# Editing a minibinder against a GAF domain protein

The target is a GAF domain-containing protein from an Alphaproteobacteria bacterium: MYQLPFDGENDPRWRLLEVARARLGNAGSRQEVIEIVRACARGVVSADGVTFVLRDNDKCHYVEEDAIAPLWKGQKFPLGSCISGWAMLNNRTAVIPDVFADPRIPHEVYRKTFVKSLVMVPVGLDTPVAAIGAYWHDKPVISEREVAAVETIAAMVGEAMSRARGAAA

The starting design is an 85-residue minibinder: MAKVKAGGKGGRRTREEELELIVLIYKAVEKRYPQPEKILKLTKEEFEEFARKEFPKEKPSEDELDEAYEVLMFVSKDQVAYRKR

Predicted starting complex, target first:
Amino acid sequence: MYQLPFDGENDPRWRLLEVARARLGNAGSRQEVIEIVRACARGVVSADGVTFVLRDNDKCHYVEEDAIAPLWKGQKFPLGSCISGWAMLNNRTAVIPDVFADPRIPHEVYRKTFVKSLVMVPVGLDTPVAAIGAYWHDKPVISEREVAAVETIAAMVGEAMSRARGAAA
Amino acid sequence: MAKVKAGGKGGRRTREEELELIVLIYKAVEKRYPQPEKILKLTKEEFEEFARKEFPKEKPSEDELDEAYEVLMFVSKDQVAYRKR
């Protein structure tokens, strides 16, 4: 049973989460999972942007995004050079309230975007195969509830991806 | 995604279908008004007029419009609030 990231019925974003849960439960392919994340995740986590990142051998492939301005959709970065790679390699959530104060962040890459803070969550038990990033242009304090919202989405995505792999890949 | 069925006098949407329509309305408003500050300036009447025009076949119910507006305003307020430091 998931821990709820909101006050349940008192937070209207619960409605967006219900859609994401239902759609991920019925997803039959990785591409469907990616599209559901693009459609729902940003609203659920109340972020300025979200990315869905796939592990592609030794690289992070930013396969989809939903953001107020362009991020990195379509691009690939070495696993050791990106925060999504850090999250997957360490199987840990990264919570970064100030990207320009965090040495894991390639600052010149981020300086070209709106991003000042982020949460990056690995997707998959034990051996992450993906990561979901949530990004804000001005959020210097990221609460445990906000992190829990991103982690809840990531857990549902991991379950859906595991089923899609078992059924057809 | 599965398409949301048209609302109508002979058929009633399931709760899942209602929620899907709420998401579609929400995303349509974000596409039209990418800045949350502008979303917050919409009156409920303006929102409903926009939503009905964008979804003429689905014919959103008053309750669905109320829920979509509530979600839209809550998310937009939250986004603006943290941008102010």
């Amino acid at each position: 049973m998931y821990q709820l990231p909101f006050d349940g019925e008192n937070d209207p974003r619960w409605r967006l989460l219900e859609v994401a849960r239902a759609r991920l439960g019925n997803a039959g392919s990785r591409q469907e999972v990616i599209e559901i994340v693009r459609a729902c995740a940003r609203g659920v986590v109340s972020a300025d942007g979200v990315t869905f990142v796939l592990r592609d051998n030794d690289k992070c492939h930013y396969v989809e995004e939903d953001a107020i301005a362009p991020l990195w959709k379509g691009q690939k970065f070495p696993l050791g050079s990106c925060i999504s790679g850090w999250a997957m390699l360490n199987n840990r959530t990264a919570v970064i309230p100030d990207v320009f104060a965090d040495p894991r962040i390639p600052h010149e890459v981020y300086r070209k975007t709106f991003v000042k803070s982020l949460v990056m969550v690995p997707v998959g038990l034990d051996t992450p195969v993906a990561a979901i990033g949530a990004y804000w242009h001005d959020k210097p304090v990221i609460s445990e509830r906000e992190v829990a919202a991103v982690e809840t989405i990531a857990a549902m995505v991991g379950e859906a991806m595991s089923r899609a792999r078992g059924a057809a890949a | 995604m599965a398409k949301v069925k048209a609302g109508g006098k002979g058929g009633r949407r399931t709760r899942e279908e209602e929620l899907e329509l709420i998401v579609l309305i929400y995303k349509a408003v974000e596409k039209r008004y990418p800045q949350p500050e502008k979303i917050l300036k919409l009156t409920k009447e303006e929102f409903e007029e926009f939503a009905r025009k964008e979804f003429p076949k689905e014919k959103p119910s008053e309750d669905e419009l109320d829920e979509a507006y509530e979600v839209l305003m809550f998310v937009s307020k939250d986004q603006v609030a943290y941008r102010k430091r």

The site spans two helical stretches of the target, Pro12 to Arg23 and Arg38 to Gly43, plus nearby loops and strands. Every structure and every change in binding described here is computed rather than measured. The starting design, which has no reliable bound pose, is the current lead as the trials begin.

## 1. E70W and V75I

Is binding lost with E70W and V75I? Yes, predicted binding declines. Both edits add hydrophobic bulk to binder helix 4, but neither design docks reliably, so no contacts explain the result.

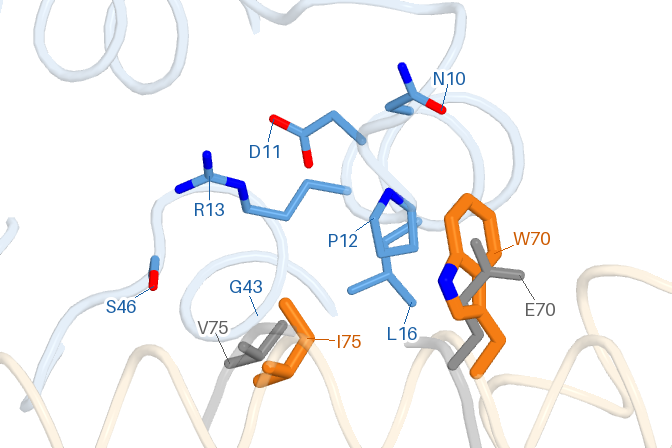
E70W and V75I near target Pro12, Arg13 and Leu16, with old side chains gray, new ones orange and target residues blue. Dashes in these pictures mark polar contacts in a single prediction; the description keeps to bonds found in a majority of the models.

## 2. V23G and F74P

Would V23G with F74P improve on the current lead? No, it is a predicted setback. Glycine in binder helix 1 and proline in helix 4 could both destabilize their helices, though there is no trustworthy pose to inspect.

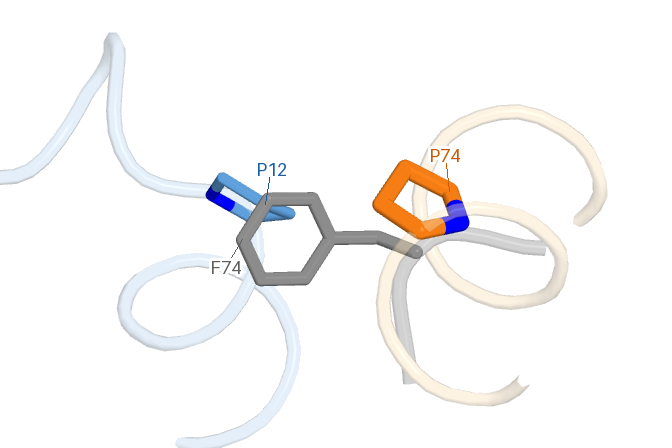
F74P near target Pro12, with the old binder laid onto the new pose.

## 3. K27R

How does K27R change affinity? It is expected to lower it. The edit keeps a positive charge on binder helix 1, and with placement still uncertain, the cause is unclear.

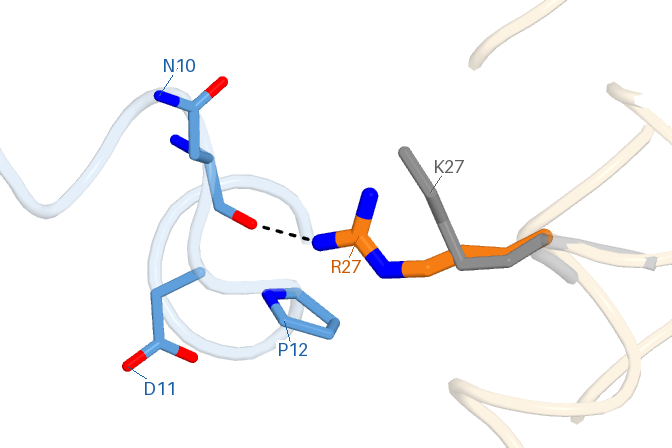
K27R near target Asn10, Asp11 and Pro12, with the old binder laid onto the new pose.

## 4. E20K

Would E20K hurt the binder's grip? Yes, modelled binding weakens. Reversing this charge on helix 1 still yields no dependable pose, and the starting design remains the current lead.

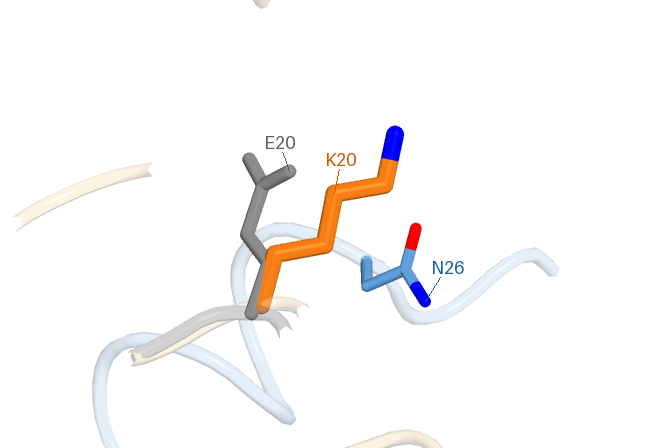
E20K near target Asn26, with the old binder laid onto the new pose.

## 5. E70W, F74E and V75I

What is the effect of E70W, F74E and V75I together? Highly favourable: predicted binding improves greatly, and this becomes the current lead.

The binder now has a defined pose. Along its helix 4, Trp70 rests against target Pro12 and Arg15, Glu74 meets target Pro12, and Ile75 fits against target Arg13 and Gly43. Only F74E separates this design from trial 1, so glutamate makes the difference in this background. A flexible acid may suit this arginine-flanked patch better than an aromatic ring does.

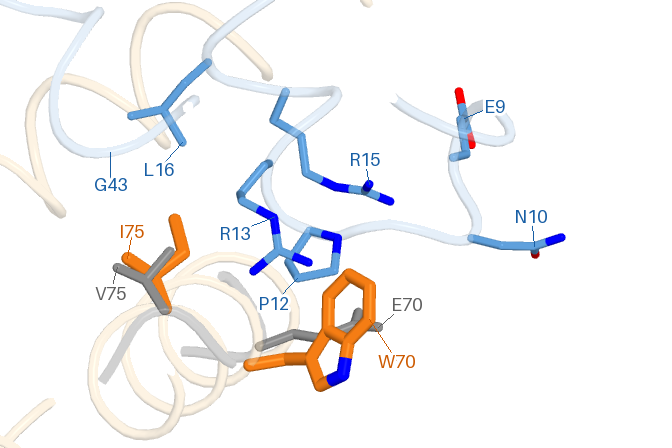
V75I and E70W near target Pro12, Arg13, Arg15 and Gly43.

## 6. V23H

Is binding lost with V23H? Yes, it is predicted to decline. Like valine, histidine on binder helix 1 touches target Leu16 and Val19, and it adds hydrogen bonds to the target's Arg23 and Ala39 backbone. Meanwhile, binder Lys27 loses target Ala39 and binder Gln79 loses target Ser46. These mixed changes offer no clear cause.

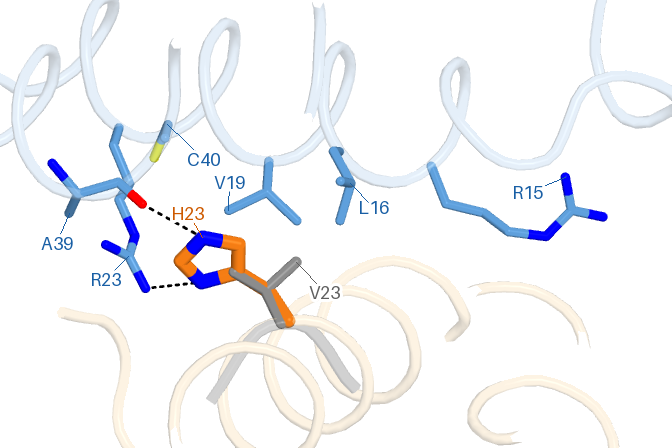
V23H among target Leu16, Val19, Arg23 and Ala39.

## 7. V23I and E30D

Would switching to V23I with E30D give a better binder? No, the prediction is a major setback, and the pose becomes uncertain. In the current lead, Val23 contacts target Leu16 and Val19, while Glu30, also on helix 1, forms a salt bridge with target Arg42. The shorter aspartate may not reach, or isoleucine may crowd its neighbours.

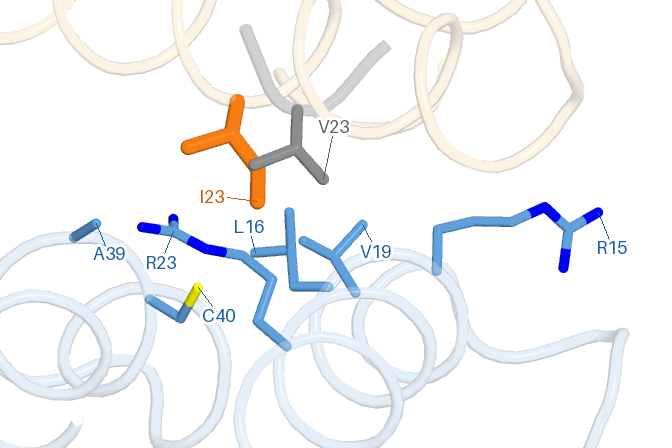
V23I near target Leu16, Val19 and Cys40.

## 8. K84E

How does K84E change affinity? Predicted affinity stays about the same, and the edit is not kept. Lys84, at the end of binder helix 4, only grazes target Asp138, and glutamate makes no lasting contact. Binder Tyr82 gains a hydrogen bond to target Asp48 and contact with target Asp138, without evident benefit.

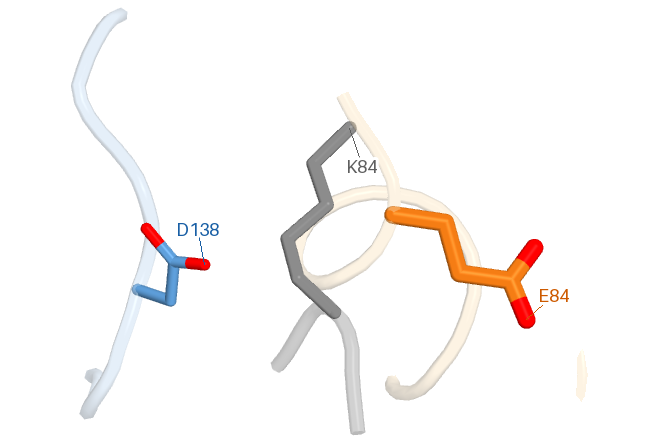
K84E beside target Asp138.

## 9. E67N and K84H

Would E67N with K84H hurt the binder's grip? Yes, computed binding weakens sharply, leaving no reliable pose. Glu67 on binder helix 4 lies against target Arg15 and forms a salt bridge that neutral asparagine cannot make. Since position 84 is peripheral and tolerates glutamate, E67N is the likelier cause, though it is not tested alone.

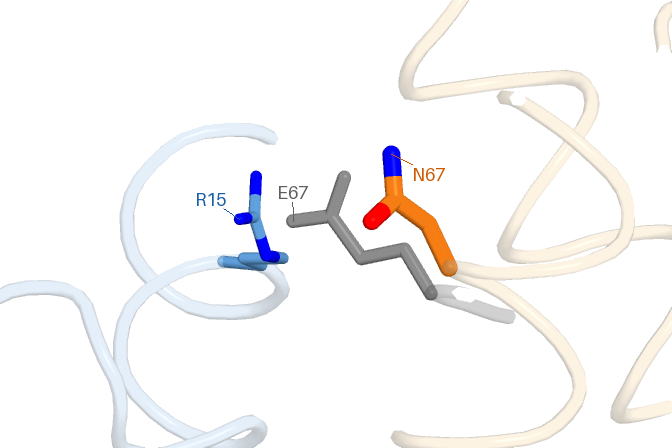
E67N beside target Arg15.

## 10. W70E

What does W70E do to binding? It is very unfavourable in the prediction. Restoring the original glutamate removes the broad ring that covers target Pro12 and Arg15, and the defined pose disappears. Although an acid could pair with arginine, this spot seems to need tryptophan's packing surface more.

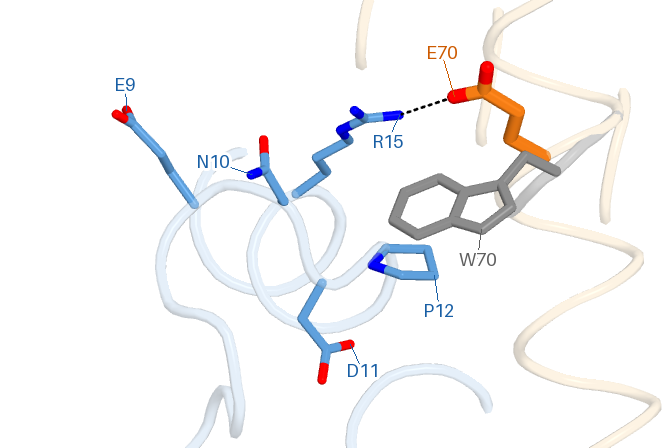
W70E near target Pro12 and Arg15.

## 11. V23H and L24A

Is binding lost with V23H and L24A? No, predicted binding improves, and both edits join the current lead.

Binder His23 keeps valine's contacts with target Leu16 and Val19. Next door, Leu24 only brushes target Arg23, and alanine makes no steady contact. The two contacts lost in trial 6 go again, as does the salt bridge from binder Asp78 to target Arg13. Since V23H alone fares worse, L24A turns the result around. A smaller neighbour may let histidine settle, but the contacts do not explain the gain.

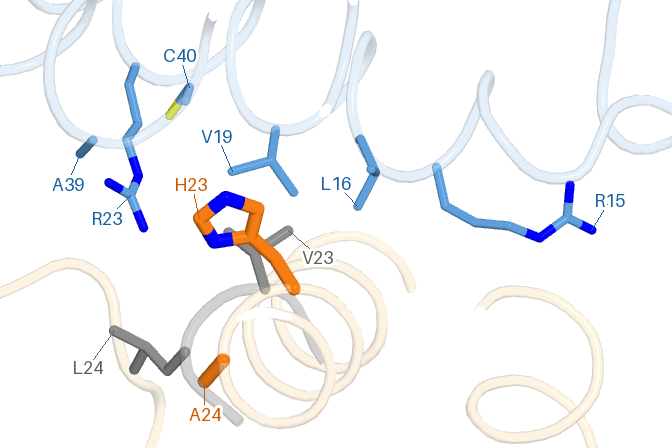
V23H and L24A near target Leu16, Val19 and Arg23.

## 12. E20A and H23Y

Would E20A with H23Y improve on the current lead? No, it is a large predicted setback, with no dependable pose. Alanine removes the salt bridge from binder Glu20 to target Arg23, while tyrosine may be too large for histidine's place against target Leu16 and Val19. Either edit could be responsible.

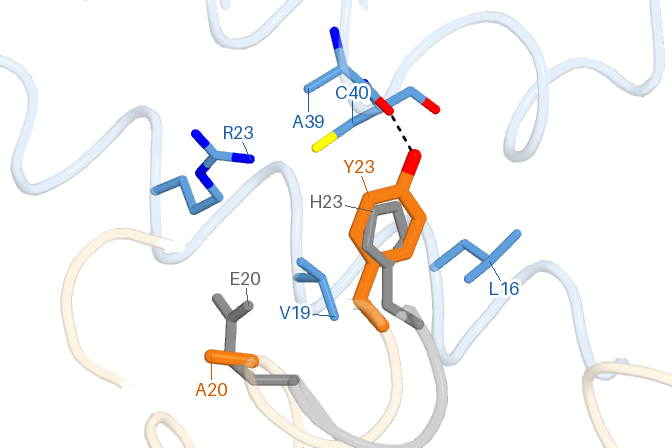
H23Y and E20A near target Leu16, Val19 and Arg23.

## 13. L19D and Y26W

How do L19D and Y26W change affinity? They are expected to lower it greatly, and docking becomes unreliable. On binder helix 1, Leu19 lies against target Trp14 and Arg15, and Tyr26 against target Leu16 and Gly43. Aspartate may be costly to bury and tryptophan may not fit, but their effects cannot be separated.

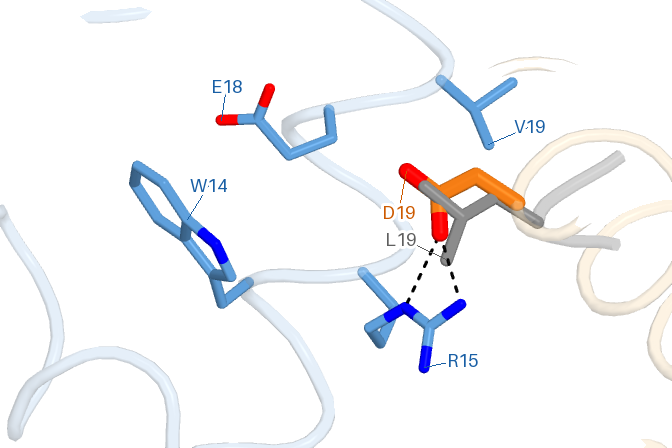
L19D near target Trp14, Arg15 and Glu18.

## 14. S76T

Would S76T hurt the binder's grip? No, modelled binding improves, and the edit is carried forward. Neither serine nor threonine steadily touches the target from this helix 4 position. However, binder Ile75 gains contact with target Ser46, and binder Gln79 with target Ser46 and Ala47. The extra methyl group may act indirectly, nudging the helix toward that loop.

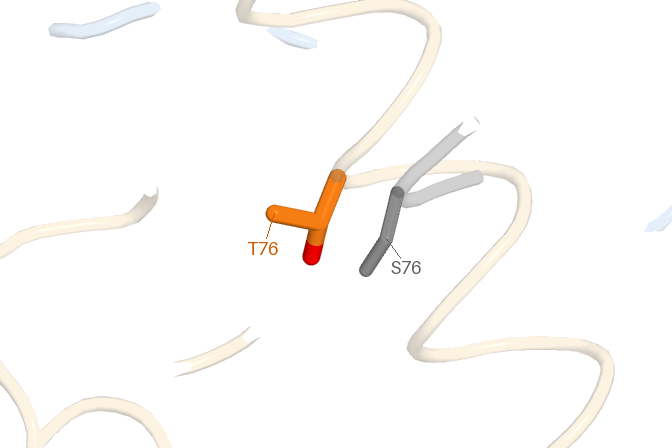
S76T, with no target residue close enough to be drawn.

## 15. L19W and R85Q

What is the effect of L19W with R85Q? Strongly unfavourable: predicted binding suffers and the pose is no longer dependable. The binder's terminal Arg85 has no steady target contact, whereas its Leu19 sits against target Trp14 and Arg15. Crowding by the new tryptophan is plausible, though the paired edits leave that unproven.

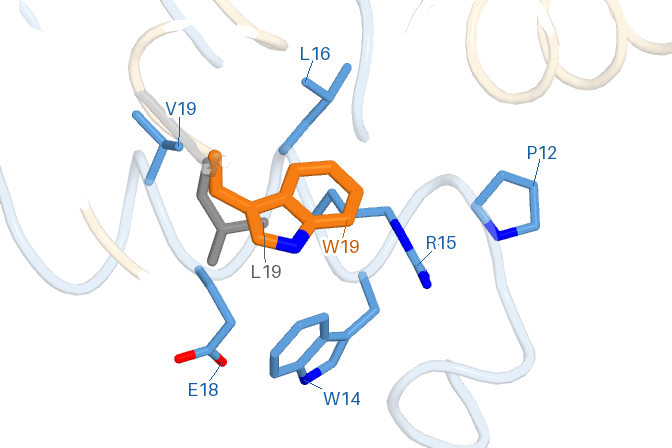
L19W near target Trp14 and Arg15, with the variant laid onto the earlier design's pose.

## 16. Y26K and R83K

Is binding lost with Y26K and R83K? Yes, computed binding declines steeply. Binder Lys26 keeps tyrosine's contact with target Leu16 but loses Gly43. On helix 4, Lys83 reaches target His137, where arginine had no steady partner.

Elsewhere, binder Leu19 trades target Trp14 for Glu18, binder Trp70 gains target Asn10, and binder Arg15 loses its salt bridge to target Glu9. Removing the tyrosine ring may shift the whole interface, although R83K could contribute.

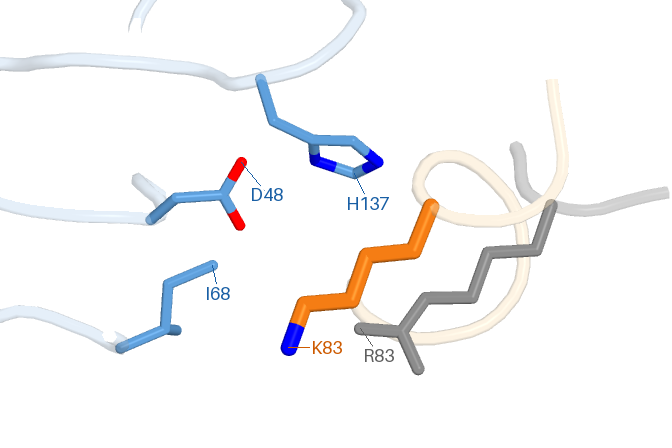
R83K near target Asp48, Ile68 and His137, with the old binder laid onto the new pose.

## 17. H23I and E30I

Would switching to H23I with E30I give a better binder? No, it is predicted to be far worse, with uncertain placement. In the current lead, His23 touches target Leu16, Val19 and Cys40 and hydrogen-bonds to the Ala39 backbone, while binder Glu30 pairs with target Arg42. Isoleucine can make neither polar interaction, so either loss may matter.

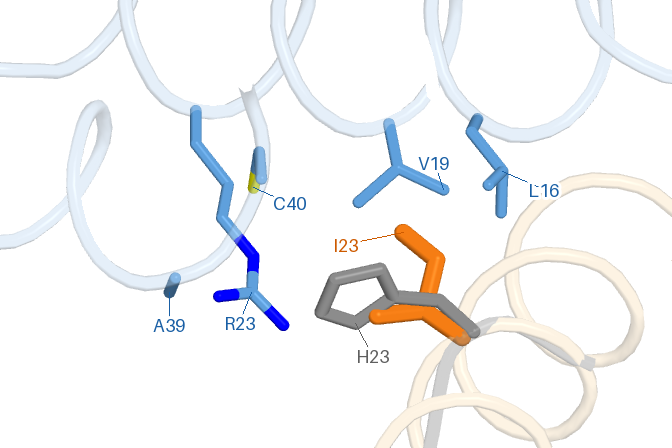
H23I near target Leu16, Val19, Ala39 and Cys40, with the variant laid onto the earlier design's pose.

## 18. E74Y

How does E74Y change affinity? Predicted affinity drops sharply. Tyrosine keeps glutamate's contact with target Pro12 and adds Arg13. Binder His23 and Lys27 gain hydrogen bonds to target Arg23 and the Ala39 backbone, respectively, and binder Val71 reaches target Leu16.

Against that, the salt bridge from binder Arg15 to target Glu9 breaks, and binder Tyr26 leaves target Gly43. Together with phenylalanine's showing in trial 1, this suggests that an aromatic ring at position 74 seats the binder poorly, even when it adds contacts.

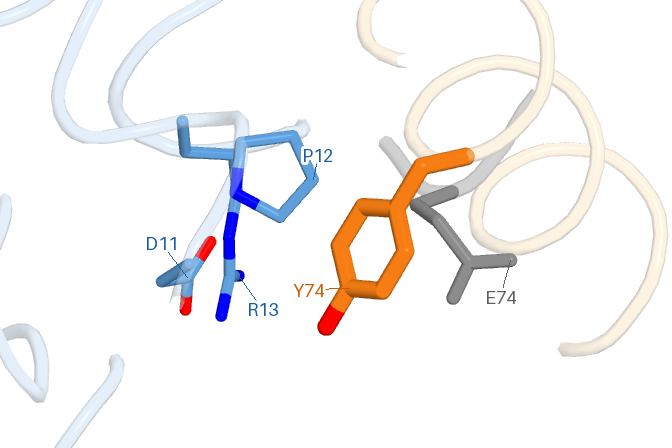
E74Y near target Asp11, Pro12 and Arg13.

## What this target wants from a binder

The best design comes from trial 14 and carries V23H, L24A, E70W, F74E, V75I and S76T. It has a confidently modelled interface and is predicted to bind far better than the start.

Its sequence is: MAKVKAGGKGGRRTREEELELIHAIYKAVEKRYPQPEKILKLTKEEFEEFARKEFPKEKPSEDELDEAYWVLMEITKDQVAYRKR

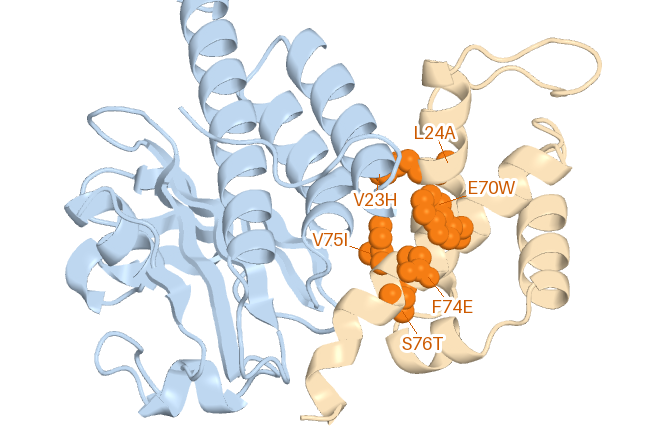
The final complex, with the target pale blue, the binder pale orange and side chains that differ from the start as orange spheres.

The predictions favour binder helices 1 and 4 gripping the target stretch from Pro12 to Val19. On helix 4, the clearest preferences are a broad aromatic at position 70 and glutamate at 74. Binder Val71 and Ile75 add hydrophobic packing, and Gln79 hydrogen-bonds to target Asp48. On helix 1, the favoured set is a medium-sized hydrophobic Leu19, an aromatic Tyr26, and His23 paired with a small Ala24. Both Ala24 and Thr76 appear to help indirectly.

Around this core, binder Glu20, Glu30 and Glu67 pair with target Arg23, Arg42 and Arg15, respectively, while binder Arg15 and Lys27 pair with target Glu9 and Asp66. The predictions favour keeping those three glutamates and avoiding charge or extra bulk at binder positions 19 and 26, though that evidence comes from paired edits. Single edits argue more directly against an acid at 70, an aromatic ring at 74, and histidine at 23 while leucine remains at 24.